How does a small protein grip a surface where oily and aromatic side chains lie among acidic ones? It has to cover the nonpolar patches while leaving charged and polar groups with partners or access to water. The target posing this problem is a DUF4440 domain-containing protein from Bacteroides sp. SM23_62_1, and the binder is a three-helix minibinder of 69 residues. All structures and binding effects here, however plausible, are computed and not measured.

Target sequence: MKKIFYIISSIFVLTLFSTCQPQPDIEKEKENIIAVIEEERNAYFDRDISRLEAIWVQDSTSKRIFRSDQALIFLDGWSEIYANYSEDINSDIWKDYEDLKADLTGYEVYVFNNSAMAYHVIAWTGKYLGEDVGAEQIRAIHLVKIDEVWKMNFIAQLTVPSPIEEIIEDVE

Starting binder: SKGQKKVAKLVKKSAGAKTKRDMRKLMPTVKRLFLYFKREAKRTGSPEAKKLVRILKLVMKYAHRLLFS

Co-folded model of the target and the binder:
Amino acid sequence: MKKIFYIISSIFVLTLFSTCQPQPDIEKEKENIIAVIEEERNAYFDRDISRLEAIWVQDSTSKRIFRSDQALIFLDGWSEIYANYSEDINSDIWKDYEDLKADLTGYEVYVFNNSAMAYHVIAWTGKYLGEDVGAEQIRAIHLVKIDEVWKMNFIAQLTVPSPIEEIIEDVE
Amino acid sequence: SKGQKKVAKLVKKSAGAKTKRDMRKLMPTVKRLFLYFKREAKRTGSPEAKKLVRILKLVMKYAHRLLFS
């Protein structure tokens, strides 16, 4: 009789703790995280630095890695991330491009309380001087939830390699 | 030809670019050579000009992969 009472009491206590700690709506959190990830590319291609500022953790903990062919770029802290965005956005290279757009697919989002990891693919396209251009990229993104808002603090962005060396042989 | 040597040099510089600044510095030359040889290929039908246009299109596909982060 006493053993059964302790078992029932333990179950009751566990049930009370469960009802006092509401479970997050994980699918809603994933939707909100994807919306932030989409906004980062939309803001970039719209050349809108203020929208980029709104979705990043703006301190020294933020990092970004960009790999494309021979280039490996590590941006350490928000100041360097901001400078890189601003340099791209204010460049005159955009004047010769048309119809720039990105298709973000293949999302995998893993939520850990107030942090998350997201993985996805980019296929982006455009025209340069009338010629079709584009790239495929993969990204890993870490986000934190601050004051009920998801913000980025890490992006690794890796461009699928190009066989430019084969072109060198054709010219020679 | 002088044009072929210029394009070959540009291809090597593009393949070796390690920073976005390096690639941005090359883009005026990419644009200038592309427009020049596109016009020459149309005007003359030269097989050499047509080949250089194809190569410059490949450089352009390569360059934008670094120019936008």
């Amino acid at each position: 009789m006493k053993k059964i009472f302790y078992i029932i009491s333990s179950i009751f206590v566990l049930t009370l703790f469960s009802t006092c700690q509401p479970q997050p709506d994980i699918e809603k959190e994933k939707e909100n995280i994807i919306a932030v990830i989409e906004e980062e590319r939309n803001a970039y291609f719209d050349r809108d630095i203020s929208r980029l500022e709104a979705i990043w953790v703006q301190d020294s903990t933020s990092k970004r890695i960009f790999r494309s062919d021979q280039a490996l770029i590590f941006l350490d802290g928000w100041s360097e991330i901001y400078a890189n965005y601003s340099e791209d956005i204010n460049s005159d290279i955009w004047k010769d491009y048309e119809d720039l757009k990105a298709d973000l697919t293949g999302y995998e989002v893993y939520v850990f309380n107030n942090s998350a990891m997201a993985y996805h693919v980019i296929a982006w396209t455009g025209k340069y001087l009338g010629e079709d251009v584009g790239a495929e990229q993969i990204r890993a993104i870490h986000l934190v939830k601050i004051d009920e808002v998801w913000k980025m603090n890490f992006i690794a962005q890796l461009t699928v390699p190009s066989p430019i060396e084969e072109i060198i042989e054709d010219v020679e | 030809s002088k044009g072929q040597k210029k394009v070959a040099k540009l291809v090597k510089k593009s393949a070796g670019a390690k920073t976005k600044r390096d690639m941005r510095k090359l883009m005026p030359t990419v644009k200038r050579l592309f427009l020049y040889f596109k016009r020459e290929a149309k005007r003359t039908g030269s097989p050499e000009a047509k080949k250089l246009v194809r190569i410059l299109k490949l450089v352009m596909k390569y360059a934008h992969r670094l120019l936008f982060s």

Each candidate mutates the current lead, initially the starting binder, and is compared with it. Residues belong to the binder unless assigned to the target.

In helix 3, L67 rests on target I93. The terminal S69 hydrogen-bonds to target R41, Y44, R64, N84, D88 and Q157, while loop residue A17 grazes the target. True or false: with A to G at position 17, L to V at 67 and S to N at 69, the binder binds less well?

Prediction: True, far less well. V67 still meets target I93, but N69 loses the bonds to target D88 and Q157, and G17 has no steady contact. The thinner terminal network may contribute, though no mutation is tested alone.

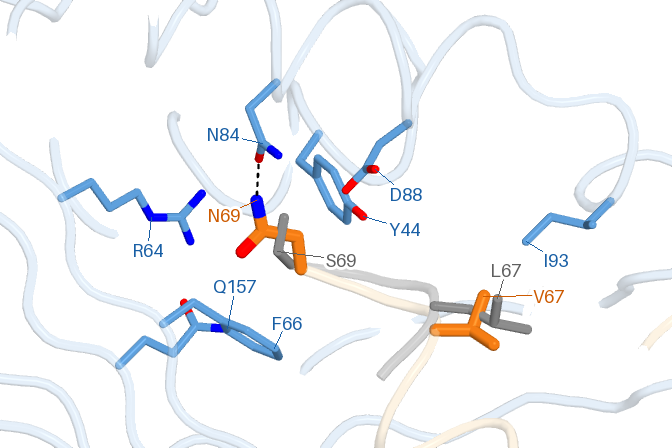
S to N at 69 and L to V at 67 near target Y44, D88 and I93, with old side chains gray, new ones orange and target residues blue. Each close-up shows one of several predicted models, with close polar atoms joined by dashes; the discussion ignores those that don't recur across predictions.

Loop residue K18 brushes target Q70, A71 and L72. Could you say whether K to W at position 18 favours binding?

Prediction: No, it is unfavourable. W18 only skims target Q70, so the large ring probably finds little to bury itself against.

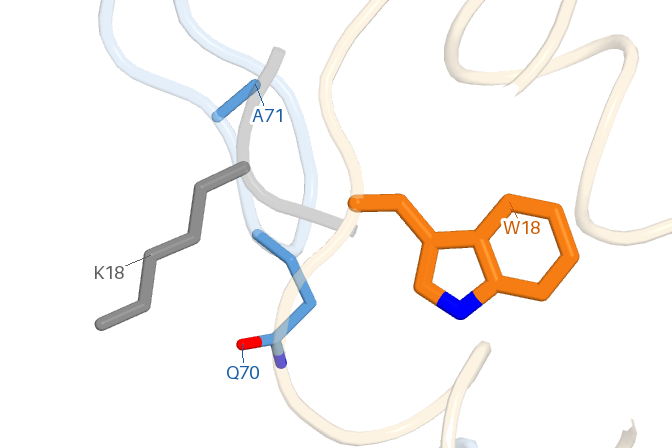
K to W at 18, beside target Q70 and A71.

Near the terminus, F68 nestles among target Y44, I93, W94, Y97, L100 and W124. In helix 3, Y62 touches target D69, S162 and I164, and L67 meets target I93. Does Y to F at position 62, with L to A at 67 and F to E at 68, make a better binder?

Prediction: No, a far worse one. No reliable bound arrangement emerges, so new contacts cannot be read. Putting a charge into an aromatic pocket is a plausible cause.

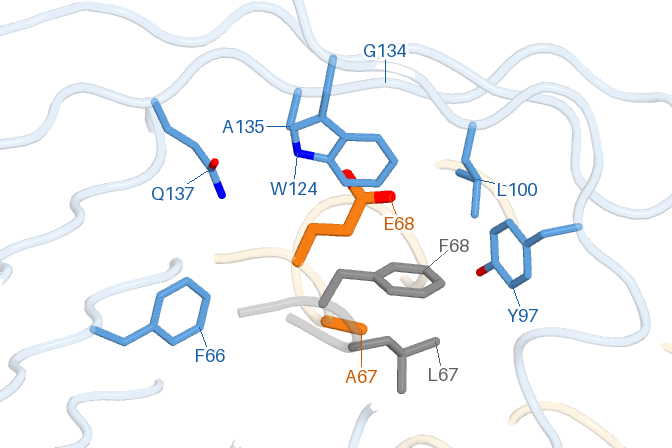
F to E at 68 and L to A at 67, overlaid on the earlier pose near target Y97, L100 and W124.

K51, in helix 3, hydrogen-bonds to the backbone of target D170. How would you summarise the effect of K to E at position 51?

Prediction: Essentially unaltered binding. E51 makes no lasting contact, suggesting that the original bond adds little. The lead stays.

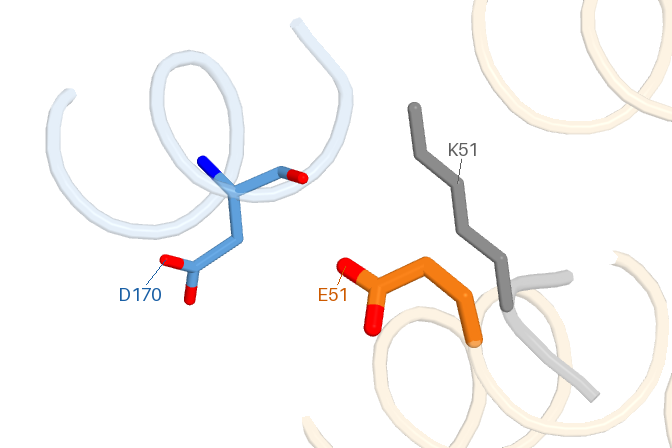
K to E at 51, with target D170.

R65, in helix 3, forms a salt bridge with target D69 and lies along target T159 to S162. Y62 touches target I164, and F68 fills the aromatic pocket. True or false: Y to F at position 62, R to D at 65 and F to Y at 68 together weaken binding?

Prediction: True, by a wide margin. F62 keeps its neighbours, but D65 retains only target T159, and Y68 loses target I93 and L100. An acid near target D69 or a hydroxyl in the pocket could be responsible.

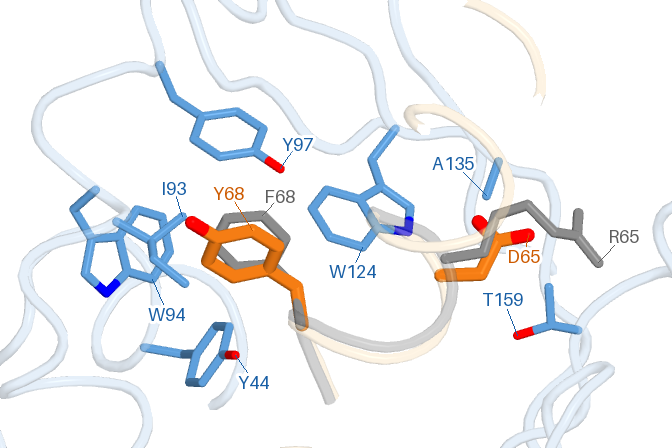
R to D at 65 and F to Y at 68, with target Y44, W94, W124 and T159.

In helix 3, I55 leans on target V171 and R65 pairs with target D69. Is I to K at position 55, with R to T at 65, a favourable change?

Prediction: It is about neutral, and is not kept. K55 barely reaches target D170, and T65 touches only target T159. The salt bridge therefore appears dispensable.

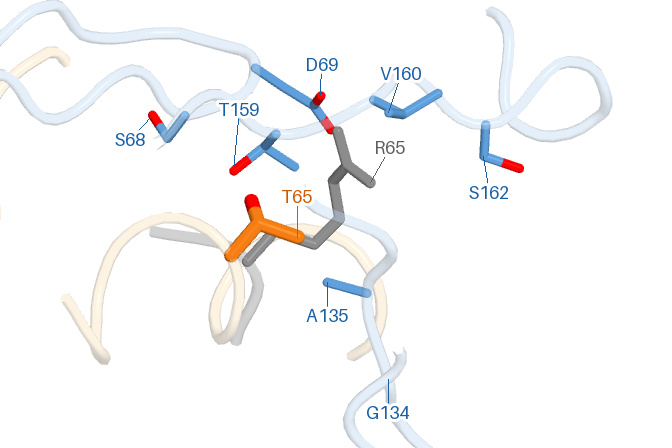
R to T at 65, near target D69 and T159.

R24, in helix 2, pairs with target E87 and D88 and touches target I93. In helix 3, K57 pairs with target E131 and L66 meets target A71. Is the candidate with R to K at position 24, K to Y at 57 and L to F at 66 the better binder?

Prediction: No, it is worse. K24 keeps its salt bridges but loses its packing. Y57 trades its salt bridge for a backbone bond to target D132, and F66 adds target S68 and D69. The gains apparently fail to cover the losses.

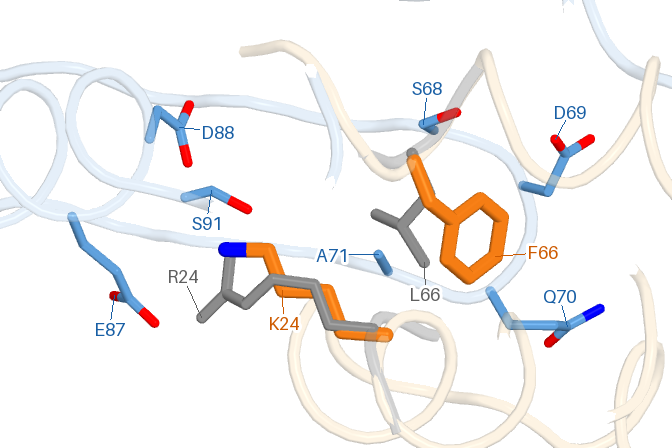
R to K at 24 and L to F at 66, with target D69, A71, E87 and D88.

In helix 3, L58 contacts target I167, and M60 spans target Y128 and E131. What is the binding consequence of L to M at position 58 with M to L at 60?

Prediction: Reduced binding. M58 gains no partner, and L60 loses target E131. Branched leucine may lack methionine's reach at 60, though either mutation could be responsible.

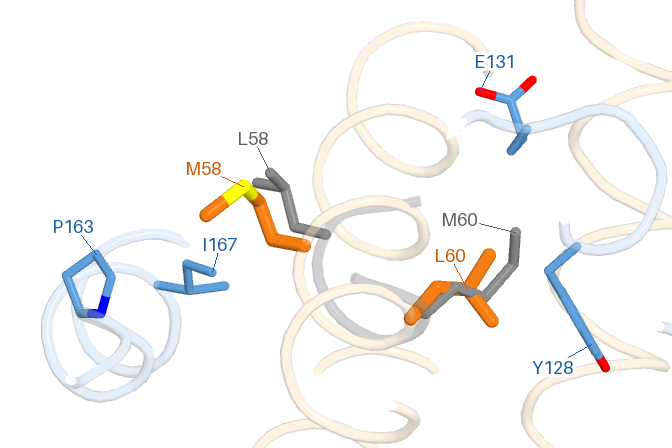
M to L at 60 and L to M at 58, with target Y128, E131 and I167.

A17 hardly touches the target, R24 pairs with target E87 and D88, and R65 with target D69. True or false: after A to E at position 17, R to F at 24 and R to L at 65, the binder falls behind the current lead?

Prediction: False; it binds about as well, and the lead stays. The pose shifts, placing F24 against target I93 and W94, L65 against target A135 and T159, and E17 near the like charge of target E80. Nonpolar packing may offset the lost salt bridges.

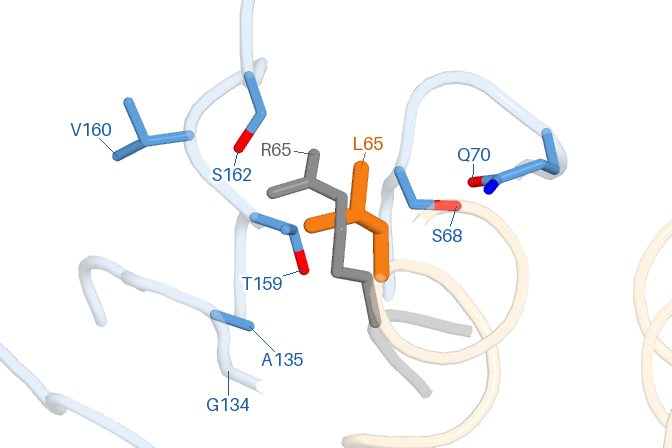
R to L at 65, near target A135 and T159.

M27, in helix 2, rests on target Y128. In helix 3, K61 skims target D132 to G134, and R65 pairs with target D69. Would M to F at position 27, K to H at 61 and R to N at 65 favour binding?

Prediction: No, they are strongly unfavourable. F27 adds target I93, H61 grazes target V133, and N65 keeps only target T159. Threonine at 65 loses the same contacts in a neutral candidate, so the contacts do not explain this drop.

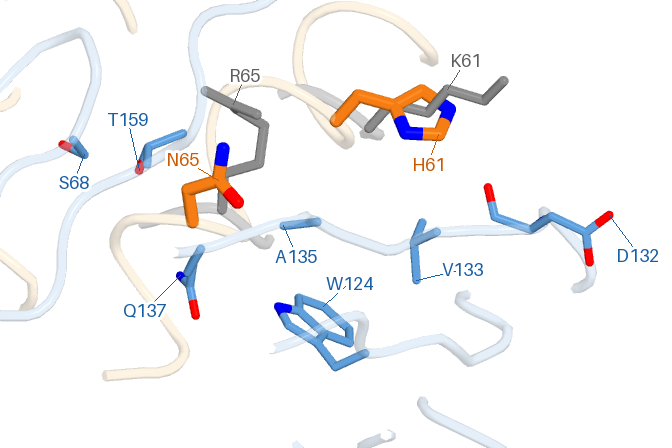
R to N at 65 and K to H at 61, with target D132, V133 and T159.

F34, in helix 2, lies on target L129 and E131, while S69 holds the terminal hydrogen-bond network. Does F to W at position 34, with S to R at 69, give the better binder?

Prediction: No, a much worse one. W34 keeps the same partners, but R69 loses the bonds to target Y44, R64, D88 and Q157. Arginine is probably too long for this spot and unwelcome near target R41 and R64.

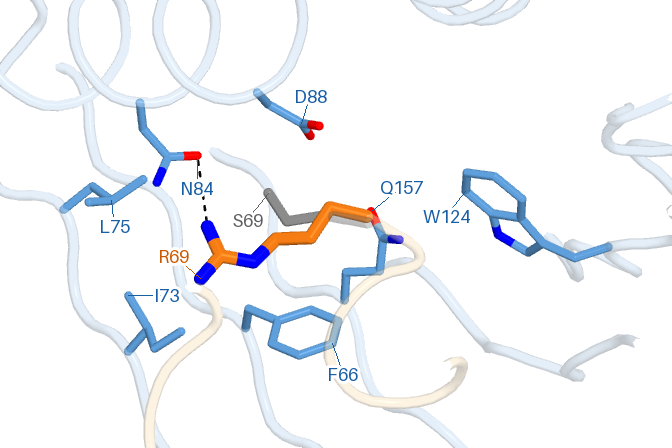
S to R at 69, among target F66, N84, D88 and Q157.

The only partner of L58 is target I167. How would you sum up L to F at position 58?

Prediction: Enhanced binding, making this the current lead. F58 keeps target I167 and adds target P163 and I164. The broad ring likely covers more of this nonpolar patch than leucine or methionine does.

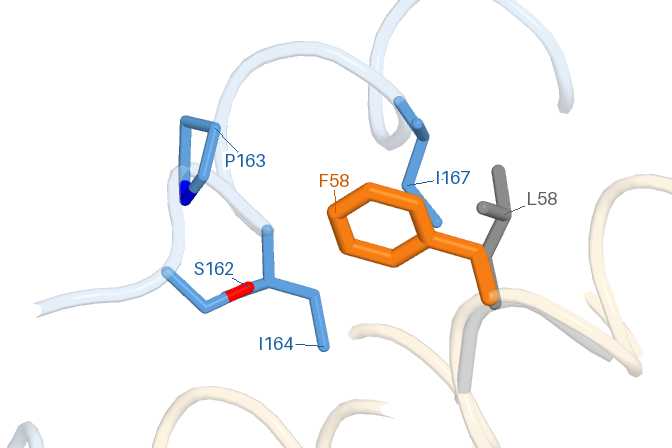
L to F at 58, with target P163, I164 and I167.

K12, in helix 1, touches target I168 and pairs with target E172. Y62 contacts target D69, S162 and I164. True or false: with K to V at position 12 and Y to I at 62, the binder no longer matches the current lead?

Prediction: False; it binds better and becomes the lead. V12 has no steady contact, and I62 only brushes target D69 and Q70. The pose shifts: helix 1 gives up contacts with target I167, I168 and V171, while K20 gains target F66. The benefit may come from this reseating.

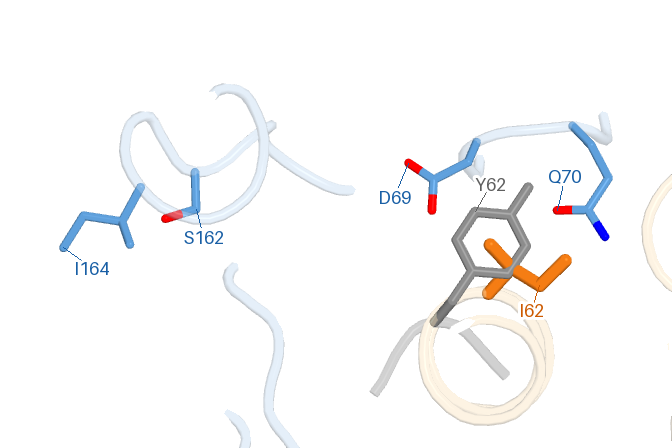
Y to I at 62, near target D69, Q70, S162 and I164.

The backbone of S14, in helix 1, now bonds to target Q70, which I62 grazes. S69 bonds to target R41, R64, D88 and Q157. Could you say whether S to V at position 14, I to Y at 62 and S to N at 69 are favourable together?

Prediction: Yes, favourable, and all three are carried forward. V14 loses its contact, but Y62 packs against target Q70 and bonds to it through its backbone. N69 keeps the serine's hydrogen-bond partners and adds target N84. Asparagine also appears in an earlier, much weaker candidate, so its value may depend on the pose or the accompanying mutations.

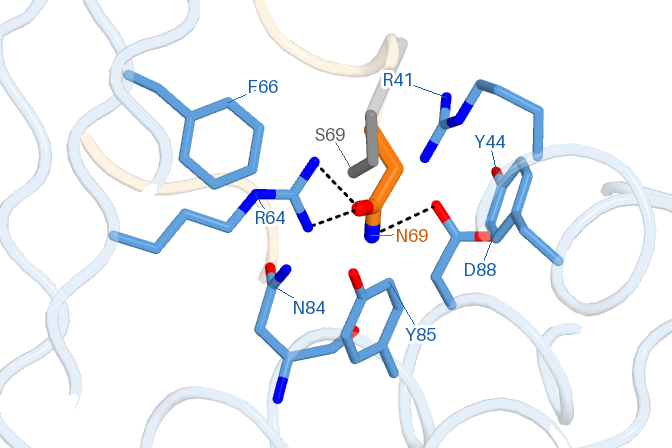
S to N at 69, among target R41, R64, N84 and D88.

Along helix 3, K57 pairs with target E131, M60 covers target Y128, L129 and E131, and H64 hydrogen-bonds to target Y97. Is the candidate with K to D at position 57, M to F at 60 and H to Y at 64 the better binder?

Prediction: No, it is far worse. D57 faces the like charge of target E131, F60 exchanges target L129 for V133, and Y64 packs widely but loses the hydrogen bond. Repulsion and the missing bond are both plausible causes.

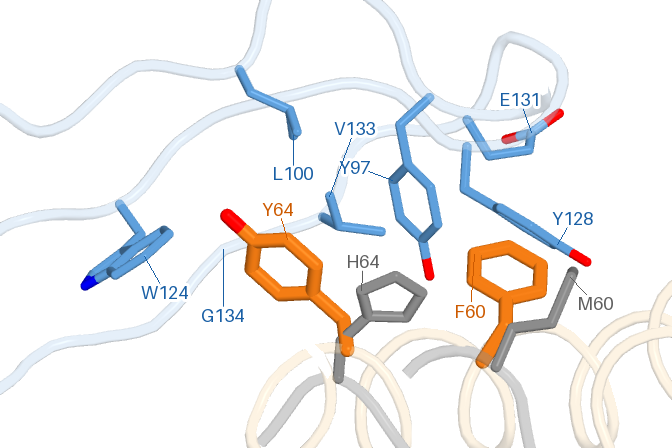
H to Y at 64 and M to F at 60, with target Y97, W124, Y128 and E131.

F68 now sits against target W124 and V133 to A135, and K57 still pairs with target E131. What happens to binding with K to Y at position 57 and F to D at 68?

Prediction: It is greatly reduced. Y57 touches target E131 without a salt bridge. D68 pairs with target R41 and bonds to target Q157, but these links probably cannot repay the lost aromatic packing and the lysine's charge.

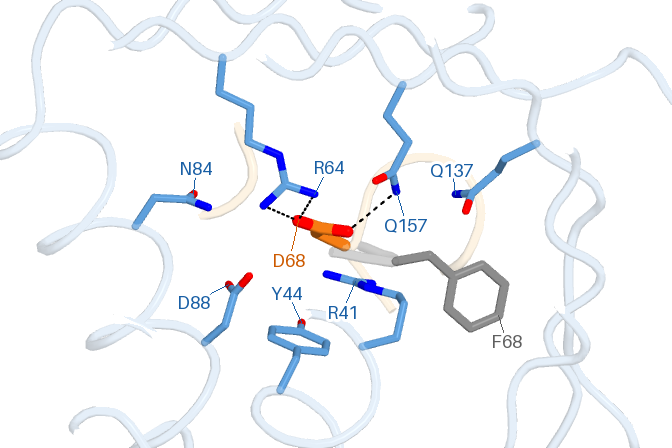
F to D at 68, near target R41 and Q157.

K61 now bonds to the backbone of target D132 and touches target I167, D170 and V171. True or false: K to Y at position 61 weakens binding?

Prediction: False; it binds about as well, and the lead stays. Y61 only skims target D132 to G134 and S162, suggesting that the lysine's contacts are not essential.

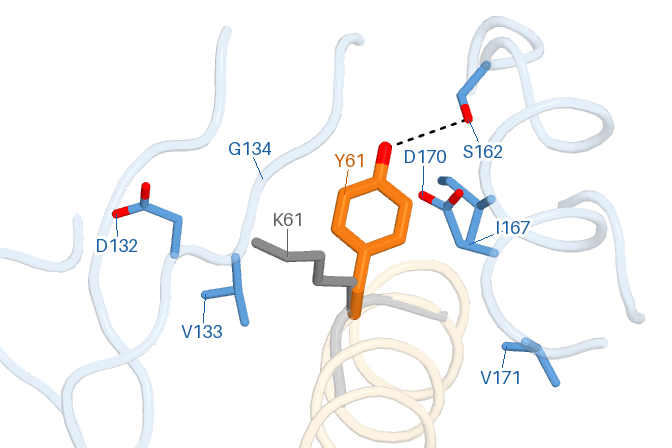
K to Y at 61, with target D132, V133, I167 and D170.

A17 grazes target Q70, R21 in helix 2 pairs with target E87, and K61 bonds to target D132. Is A to M at position 17, with R to M at 21 and K to L at 61, a favourable change?

Prediction: No, it is strongly unfavourable. M17 and M21 scarcely touch the target, and L61 settles on target V133 and G134. Since position 61 tolerates tyrosine, the lost salt bridge at 21 is a reasonable suspect, though it is not isolated.

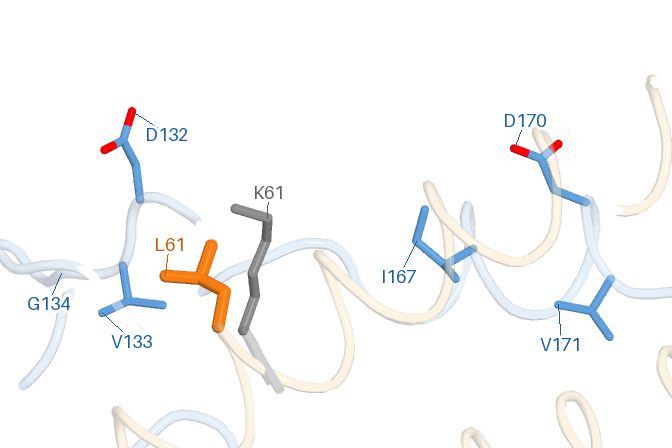
K to L at 61, with target D132, V133 and G134.

The best design overall carries K to V at position 12, S to V at 14, L to F at 58 and S to N at 69, with Y62 restored. It is predicted to bind far better than the start, through a confidently modelled interface.

Final binder: SKGQKKVAKLVVKVAGAKTKRDMRKLMPTVKRLFLYFKREAKRTGSPEAKKLVRILKFVMKYAHRLLFN

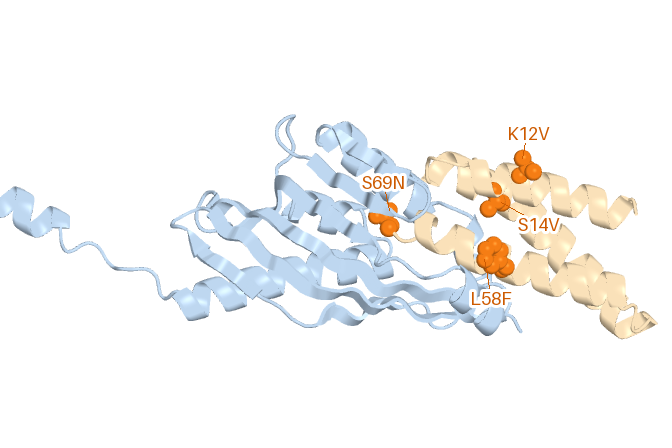
The final complex, with the target pale blue, the binder pale orange and side chains that differ from the start as orange spheres.

What does this target want? The predictions favour an interface carried by helix 2, helix 3 and the terminus. Phenylalanine at 58, against target I167, is the only gain traced to a single mutation. The other preferences are inferred from contacts and combined mutations: phenylalanine at 68 against target W124, methionine at 60 over target Y128, histidine at 64 bonding to target Y97, and a compact polar residue at 69 within reach of target R41, R64, N84 and D88. Positive side chains at 21 and 57 suit target E87 and E131.

Positions 51 and 61 each tolerate a very different side chain, and the salt bridges at 24 and 65 appear replaceable in some combinations. The predictions argue against acids at 57, 65 or 68, arginine at 69 and tryptophan at 18.